Residue-by-residue changes in a two-helix minibinder against a predicted pPIWI-associating nuclease domain

The target was a predicted pPIWI-associating nuclease group 2 domain-containing protein from Rhodopseudomonas palustris; the sequence used may be one domain of it.

Target sequence: MTVTGAHQVPKLKPVEDRKLLRAIIDAVSEYDLASSPEWDQLDQLSTHTEFESIDANPDGIFEGPDNSFEAVGDVYVTLNYGDRRDSTAVSDAFPVQVAGTFDRQTGKVVVESVTIDTSSFYN

The binder was a 65-residue minibinder that met the target through two helices, here called helix 1 and helix 2.

Starting design: MSKEELAEIRNALKHLIPYFKQAKKRLEEEEEKGEEIEEEIEELQIMIDILDNIVQIVLELEAAQ

Backbone model:
């Protein structure tokens, strides 16, 4: 038995509301990645990985159904090798995709997931 | 040794660090650890420390080129 659905889910569209855009950018930059489950993926890349920042690309922020948003951006880290008193540091950055929700009445933005692409480290 | 050869060595060695750290973490997450599991964790940490030092040395040699 084959069931054919003709309806498409509405596509993501760029966030055009400047207040919402700023709120999403701020929420991404304030996300405590170092305390999240995804941090292990970065922490494993050196003996002591330091979180520097996570930033959303203003041109890569989209909203979808049910007050959802998706954002692309980058995470910046310092990879340290050697003893802590005499380590050698290497700066690196990796693409991220961020997803979450927002509340238009309160302006609250909640980051619900961050996906990190570390493939460049293994190149 | 050329800068390019050093970079190839550094890349090969730095790939091993996450591999051993993942293995160590999987063992650390075991609910009950006997002496054998604790010994394996210690051996993995020794390997991580060795790789860490070698990667640092190669990075410094690259910078000296």
């Amino acid at each position: 038995m084959t069931v054919t659905g003709a309806h498409q889910v509405p596509k993501l569209k760029p966030v055009e509301d400047r207040k919402l855009l700023r709120a999403i950018i701020d929420a991404v930059s304030e996300y405590d990645l170092a305390s999240s489950p995804e941090w292990d993926q970065l922490d494993q890349l050196s003996t002591h990985t330091e979180f520097e920042s996570i930033d959303a690309n203003p041109d890569g922020i989209f909203e979808g159904p049910d007050n959802s948003f998706e954002a692309v951006g980058d995470v910046y880290v310092t990879l340290n090798y050697g003893d802590r008193r005499d380590s050698t540091a290497v700066s690196d950055a990796f693409p991220v995709q961020v997803a979450g929700t927002f509340d238009r009445q309160t302006g609250k933005v909640v980051v619900e997931s961050v996906t990190i692409d570390t493939s460049s480290f293994y190149n | 040794m050329s800068k390019e050869e050093l970079a190839e060595i550094r890349n090969a060695l730095k790939h091993l660090i996450p591999y051993f750290k993942q293995a160590k973490k999987r063992l650390e997450e075991e609910e009950e650890k006997g002496e054998e599991i604790e010994e394996e964790i210690e051996e993995l940490q020794i390997m991580i420390d060795i790789l860490d030092n070698i990667v640092q040395i190669v990075l410094e040699l690259e910078a000296a080129q």

The site on the target combined acidic residues (Asp40, Asp43, Asp83, Asp86), polar ones (Gln44, Ser46, Thr47, His48, Ser87, Thr88), Gly82, and a hydrophobic and aromatic group (Leu45, Tyr81, Val90, Phe121, Tyr122). Both the structures and the binding outcomes described here were computed from models of the complex; nothing was measured. Each design was compared with the baseline, meaning the best design up to that point, which at first was the starting design.

The first design carried two helix 2 mutations, Gln56 to Asn and Glu60 to Lys, and its affinity for the target was predicted to increase. It became the baseline. Gln56 had touched target Tyr81 and Gly82 and hydrogen-bonded to Asp86 and Thr88; Asn56 kept these contacts and added a bond to the backbone of Thr88. Glu60 had hydrogen-bonded to Thr88, whereas Lys60 formed a salt bridge with Asp86. Opposite charges probably suited this spot, though the two effects were not separated.

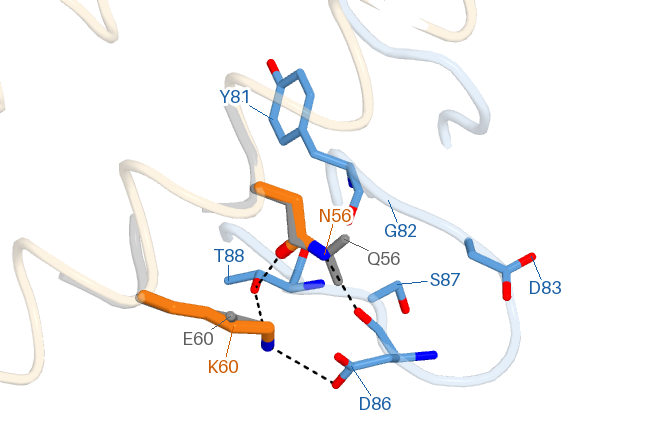
Gln56 to Asn and Glu60 to Lys, with the old side chains in gray, the new ones in orange and target residues, including Tyr81, Asp86 and Thr88, in blue. Dashes in these pictures mark polar contacts in a single prediction; the text counts only contacts that most of the models share.

The next design combined Pro18 to Glu in helix 1 with Asn56 to Leu in helix 2, and was predicted to lose affinity by a large margin. The baseline stayed. Pro18 had rested against target Gln44, Leu45, Phe121 and Tyr122, and Asn56 had bonded to Asp86 and Thr88. Neither replacement was placed with confidence. A likely reason is mismatched polarity: a charge facing a largely hydrophobic patch, and a greasy side chain where hydrogen bonds had been.

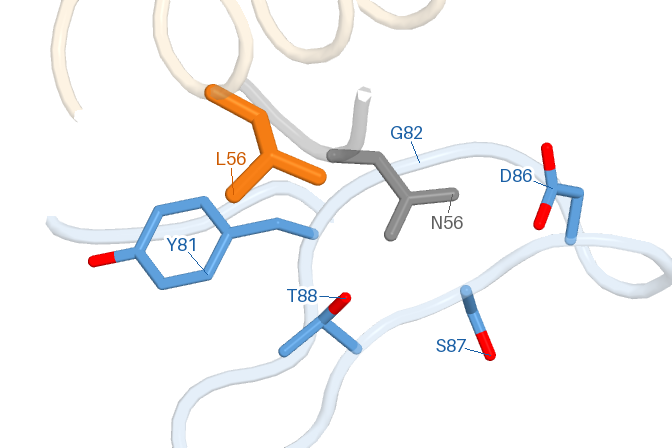
Asn56 to Leu, drawn with target residues Tyr81, Gly82, Asp86, Ser87 and Thr88.

Binding was then evaluated for a single helix 2 mutation, Leu59 to Val, which was predicted to hurt binding severely, so the baseline was retained. Leu59 had lain against target Tyr81, Thr88 and Val90; Val59 touched only Thr88. The smaller side chain presumably filled less of this hydrophobic pocket.

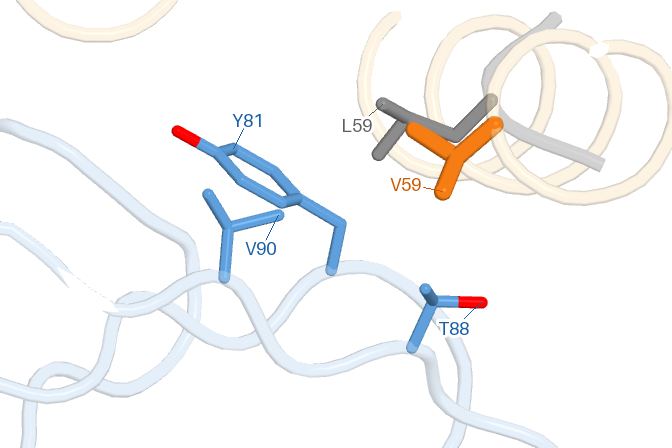
Leu59 to Val beside target residues Tyr81, Thr88 and Val90.

For Lys25 to Met in helix 1 together with Asn56 to Ser in helix 2, the predicted binding verdict was strongly unfavorable, and the baseline did not change. Lys25 had formed a salt bridge with target Asp40, which the uncharged Met25 could not do. Ser56 kept a bond to Thr88 but lost those to Asp86 and the Thr88 backbone, while Lys60 gained a bond to the Asp86 backbone. The loss probably reflects fewer polar contacts, with the shares of the two mutations unknown.

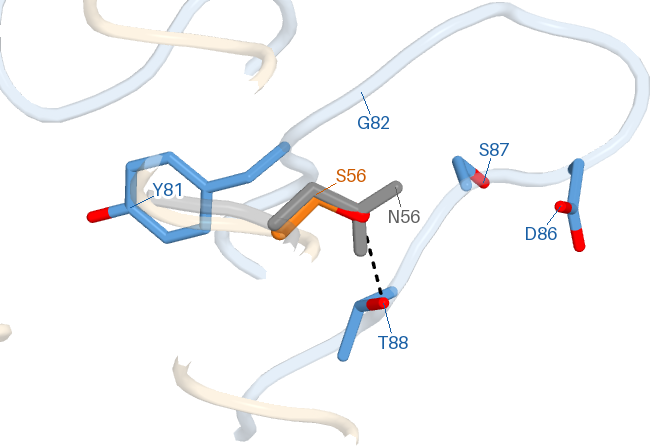
Asn56 to Ser, with target residues Tyr81, Gly82, Asp86, Ser87 and Thr88 shown.

The affinity of the variant with Lys21 to Asn in helix 1 and Lys60 to Ser in helix 2 was predicted to decrease, and the baseline was kept. Lys21 had bonded to the backbone of target Asp43 and Ser46; Asn21 bonded to the backbone of Gln44 instead. Ser60 made only slight contact with Thr88, without the salt bridge to Asp86. Both mutations removed a positive charge near acidic residues, a plausible cause.

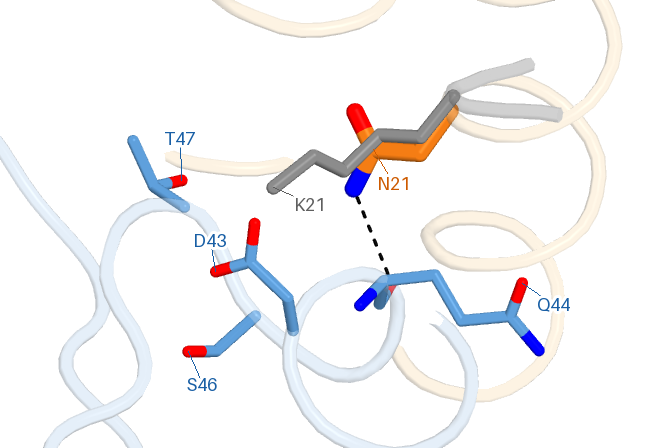
Lys21 to Asn near target residues Asp43, Gln44, Ser46 and Thr47.

A helix 2 pair, Leu59 to Ala and Lys60 to Leu, was predicted to lose a large part of the baseline's affinity and was not carried forward. Ala59 reached Thr88 but no longer Tyr81 or Val90, and Leu60 had no steady contact in place of the salt bridge with Asp86. New contacts from Lys14 to Tyr81 and from Asn56 to Ser87 did not compensate. Lost hydrophobic bulk and lost charge may both have contributed.

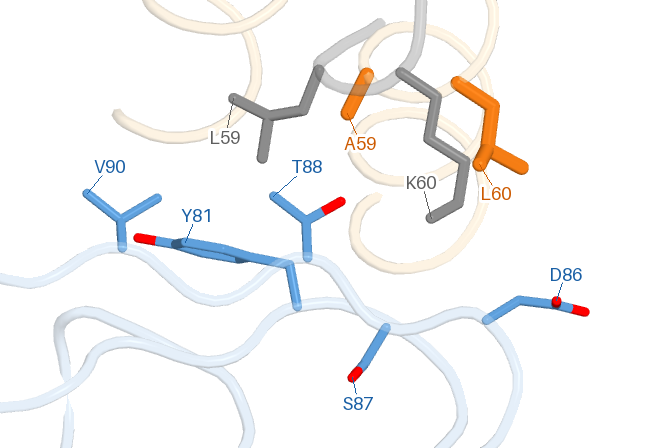
Leu59 to Ala and Lys60 to Leu, with target residues Tyr81, Asp86, Ser87, Thr88 and Val90.

Binding was evaluated for Ile17 to Thr in helix 1 with Asn56 to Phe in helix 2, and the pair was predicted to hurt binding greatly. The baseline stood. Ile17 had touched target Ser46 and Tyr81, and Asn56 had supplied hydrogen bonds to Asp86 and Thr88. Neither new residue settled into a reliable position. Phe56 is bulky and cannot replace those side-chain hydrogen bonds, which may be part of the reason.

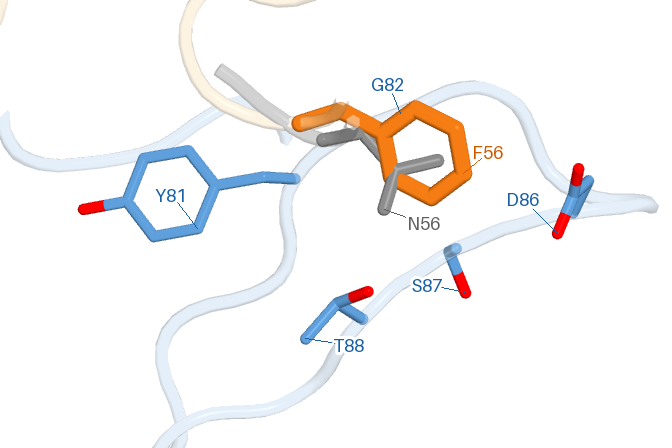
Asn56 to Phe alongside target residues Tyr81, Gly82, Asp86, Ser87 and Thr88.

For Lys21 to His in helix 1 and Lys60 to Tyr in helix 2, the predicted verdict was again markedly unfavorable, leaving the baseline in place. The two lysines had served the backbone of target Asp43 and Ser46 and the side chain of Asp86, respectively. The models gave no dependable placement for His21 or Tyr60. Tyrosine lacks lysine's positive charge and histidine carries it only partly, which probably suited these acidic surroundings less well.

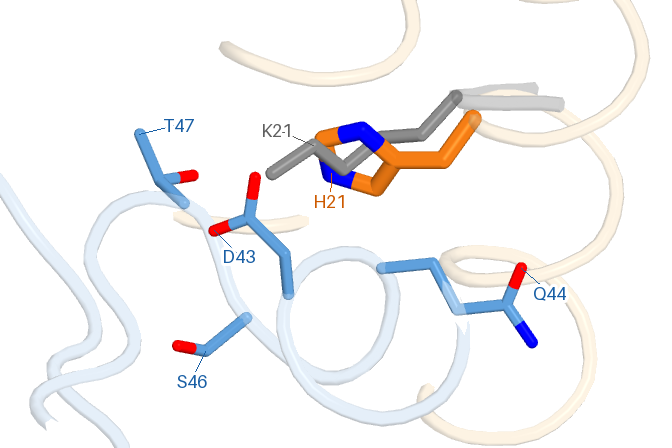
Lys21 to His, shown with target residues Asp43, Gln44, Ser46 and Thr47.

With Ile17 to Val in helix 1 and Lys60 to Asn in helix 2, affinity was predicted to decrease, and the baseline was unchanged. Val17 still touched target Ser46 but not Tyr81. Asn60 lost the salt bridge with Asp86 and only grazed Thr88, and Asn56 lost its bond to the Thr88 backbone. The smaller, uncharged replacements probably gripped less, but the pair cannot be divided.

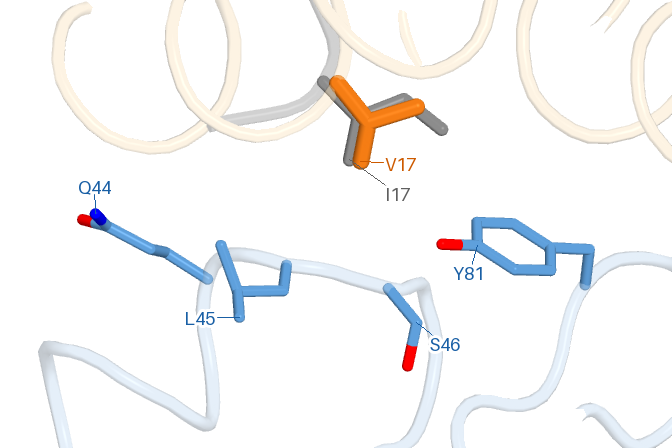
Ile17 to Val with target residues Gln44, Leu45, Ser46 and Tyr81.

The variant with Ile17 to Thr in helix 1 and Lys60 to Gln in helix 2 was predicted to lose affinity heavily, so the baseline remained. Thr17 left Ser46 and Tyr81 and made only marginal contact with Gln44. Gln60 kept a hydrogen bond to Asp86, but not a salt bridge. His15 also lost its contact with Phe121. Thr17 is smaller and more polar than isoleucine, which may explain some of the loss.

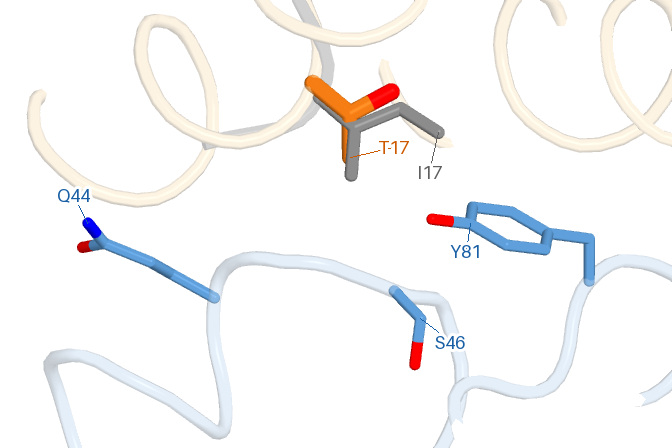
Ile17 to Thr next to target residues Gln44, Ser46 and Tyr81.

Binding was evaluated for Asp52 to Gly, a single mutation in helix 2, which was predicted to help binding by a large margin and became the new baseline. Asp52 had bonded to target Thr47 and the backbone of Gly82, and had touched Tyr81. Gly52 gave up those side-chain contacts for a backbone-to-backbone hydrogen bond with Gly82. Elsewhere, Lys21 gained a bond to the Thr47 backbone, Asn53 one to the Asp83 backbone, and Asn56 a contact with Ser87. Removing the side chain may have allowed a closer fit.

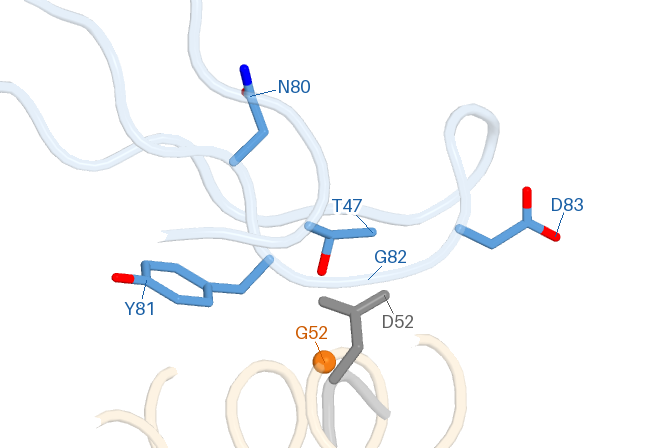
Asp52 to Gly with target residues Thr47, Asn80, Tyr81, Gly82 and Asp83.

For Gly52 to His and Asn56 to Leu, both in helix 2, the predicted verdict was strongly unfavorable, and the Gly52 baseline was kept. Neither His52 nor Leu56 had a trustworthy position, so the backbone bond to target Gly82 and the polar contacts of Asn56 could not be counted on. Bulk at 52 and lost polarity at 56 are both plausible causes.

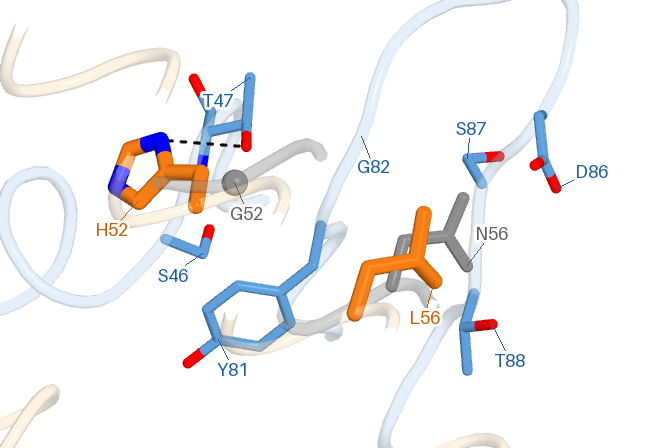
Asn56 to Leu and Gly52 to His, with target residues including Ser46, Tyr81, Gly82, Asp86 and Thr88.

The affinity of the variant with Lys14 to Phe in helix 1 and Leu59 to Phe in helix 2 was predicted to decrease, and the baseline held. The new rings added contacts: Phe14 reached Tyr81 as well as Phe121, and Phe59 reached Val90 as well as Tyr81 and Thr88. However, His15 lost its bond and contact with Phe121, and Pro18 also lost touch with that residue. The larger side chains may have disturbed their neighbors.

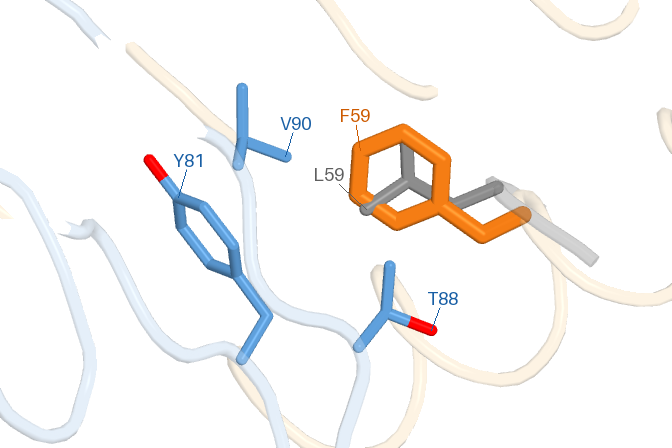
Leu59 to Phe facing target residues Tyr81, Thr88 and Val90.

Lys60 to Glu, tested alone in helix 2, was predicted to lose affinity, and the baseline was retained. The salt bridge between Lys60 and target Asp86 was replaced by two negative charges close together. Repulsion is the probable reason.

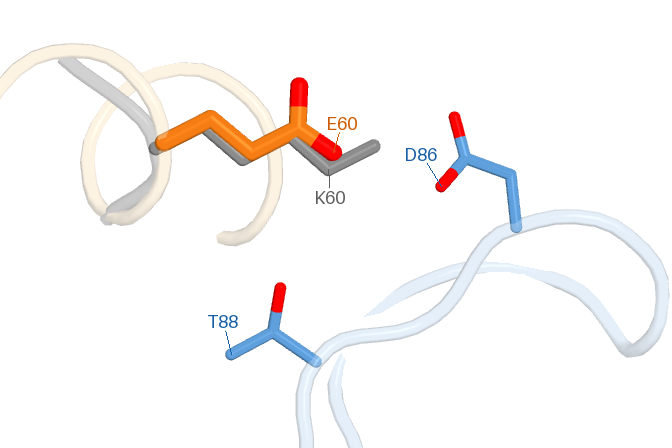
Lys60 to Glu with target residues Asp86 and Thr88.

Binding was evaluated for Leu59 to Ile in helix 2, which was predicted neither to help nor to hurt, so the baseline was not replaced. Ile59 kept its contact with target Thr88 but lost the one with Tyr81. The contacts do not explain why this cost nothing, although isoleucine does match leucine in size and hydrophobicity.

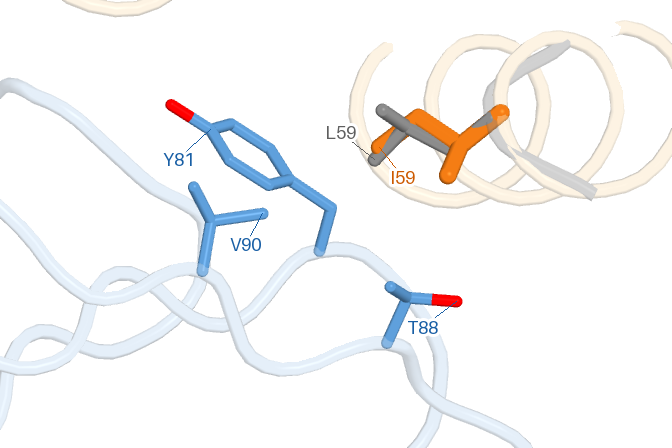
Leu59 to Ile among target residues Tyr81, Thr88 and Val90.

For Glu43 to Tyr and Asn53 to Leu, both in helix 2, the predicted verdict was neutral, and the baseline stayed. Residue 43 had no steady target contact before or after. Leu53 lost the bond to the Asp83 backbone and barely met Gly82, while Lys14 gained contact with Tyr81. That gain may have offset the loss.

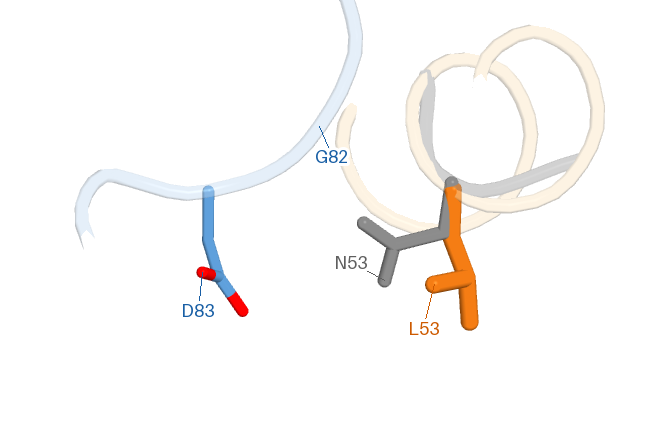
Asn53 to Leu near target residues Gly82 and Asp83.

With His15 to Gln in helix 1 and Val55 to Met in helix 2, affinity was predicted to increase, and this design became the baseline. His15 had bonded to the Phe121 backbone and touched Phe121 and Tyr122; Gln15 kept only a faint contact with Tyr122. Met55 stayed against Tyr81, as Val55 had. Lys14 took up a bond to the Phe121 backbone and Asn56 gained one to Asp86, while Pro18 lost Phe121. These new bonds may account for the gain, but neither mutation can be credited alone.

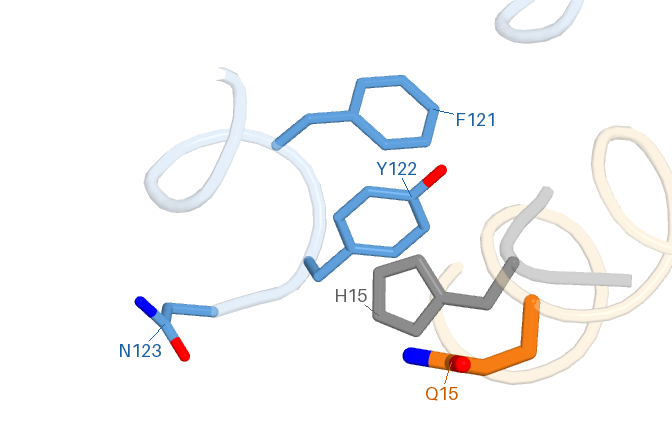
His15 to Gln with target residues Phe121, Tyr122 and Asn123.

The variant with Lys21 to Leu in helix 1 and Leu59 to Phe in helix 2 was predicted to lose affinity, and the baseline was kept. Lys21 had formed a salt bridge with target Asp43 and bonds to the backbone of Asp43, Ser46 and Thr47; Leu21 retained only contact with Gln44. Phe59 gained Val90, and Lys25 lost its packing against Asp40. The missing charge at 21 probably mattered.

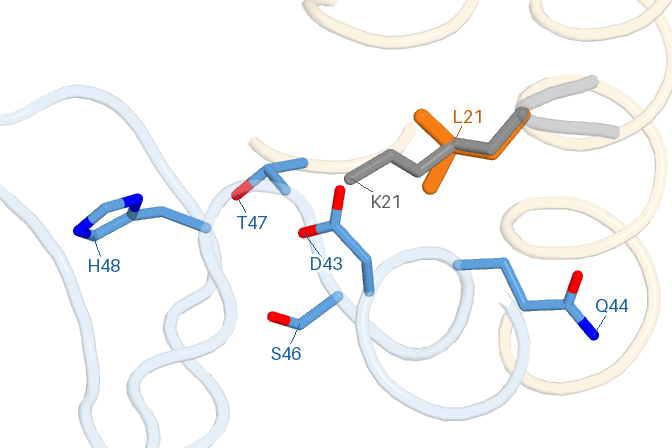
Lys21 to Leu with target residues Asp43, Gln44, Ser46, Thr47 and His48.

Binding was evaluated for Met55 to Gln in helix 2, which was predicted neither to help nor to hurt, and the baseline stayed as it was. Both side chains lay against target Tyr81, so this position probably tolerates either.

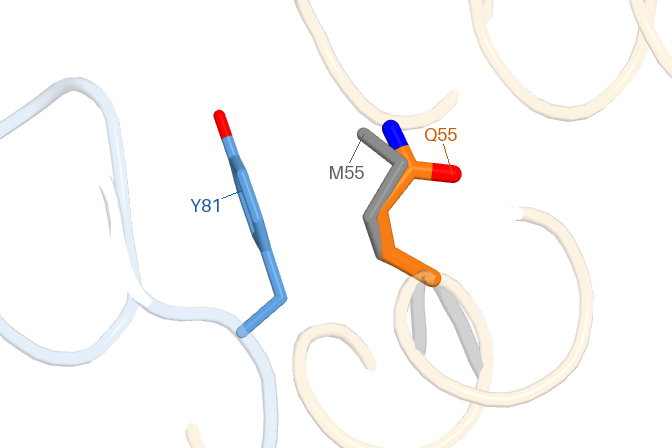
Met55 to Gln beside target residue Tyr81.

The best design overall was therefore the one with Gln15, Gly52, Met55, Asn56 and Lys60, predicted to bind far better than the starting design.

Best design: MSKEELAEIRNALKQLIPYFKQAKKRLEEEEEKGEEIEEEIEELQIMIDILGNIMNIVLKLEAAQ

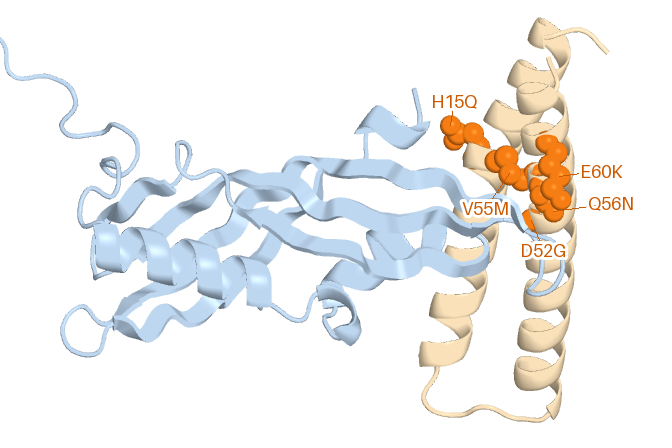
The whole complex, with the target in pale blue, the binder in pale orange and the side chains that differ from the start as orange spheres.

Taken together, the predictions favor a binder that brings positive charge to the target's acidic residues. Lysine at 60, facing Asp86, has the clearest support: glutamate alone was worse there, and every other replacement fared worse in a pair. Lysines at 21 and 25, near Asp43 and Asp40, also appear useful, though they were changed only alongside other mutations. Around Tyr81 and Thr88, position 59 favors leucine or isoleucine; valine alone was much worse, while alanine and phenylalanine failed only in pairs. Isoleucine at 17 is likewise favored over threonine or valine, with the same doubt. Position 56 favors a small polar residue able to bond with Asp86 and Thr88, and asparagine served best, although every change there came with a partner. Glycine at 52, against Gly82, has strong support over aspartate, while histidine was tested only in a pair. Position 55 accepts methionine or glutamine. The things to avoid are negative charge near Asp86, probably greasy side chains at 56, and bulk at 52. Proline at 18 is best left against its hydrophobic patch until a change there is tested alone.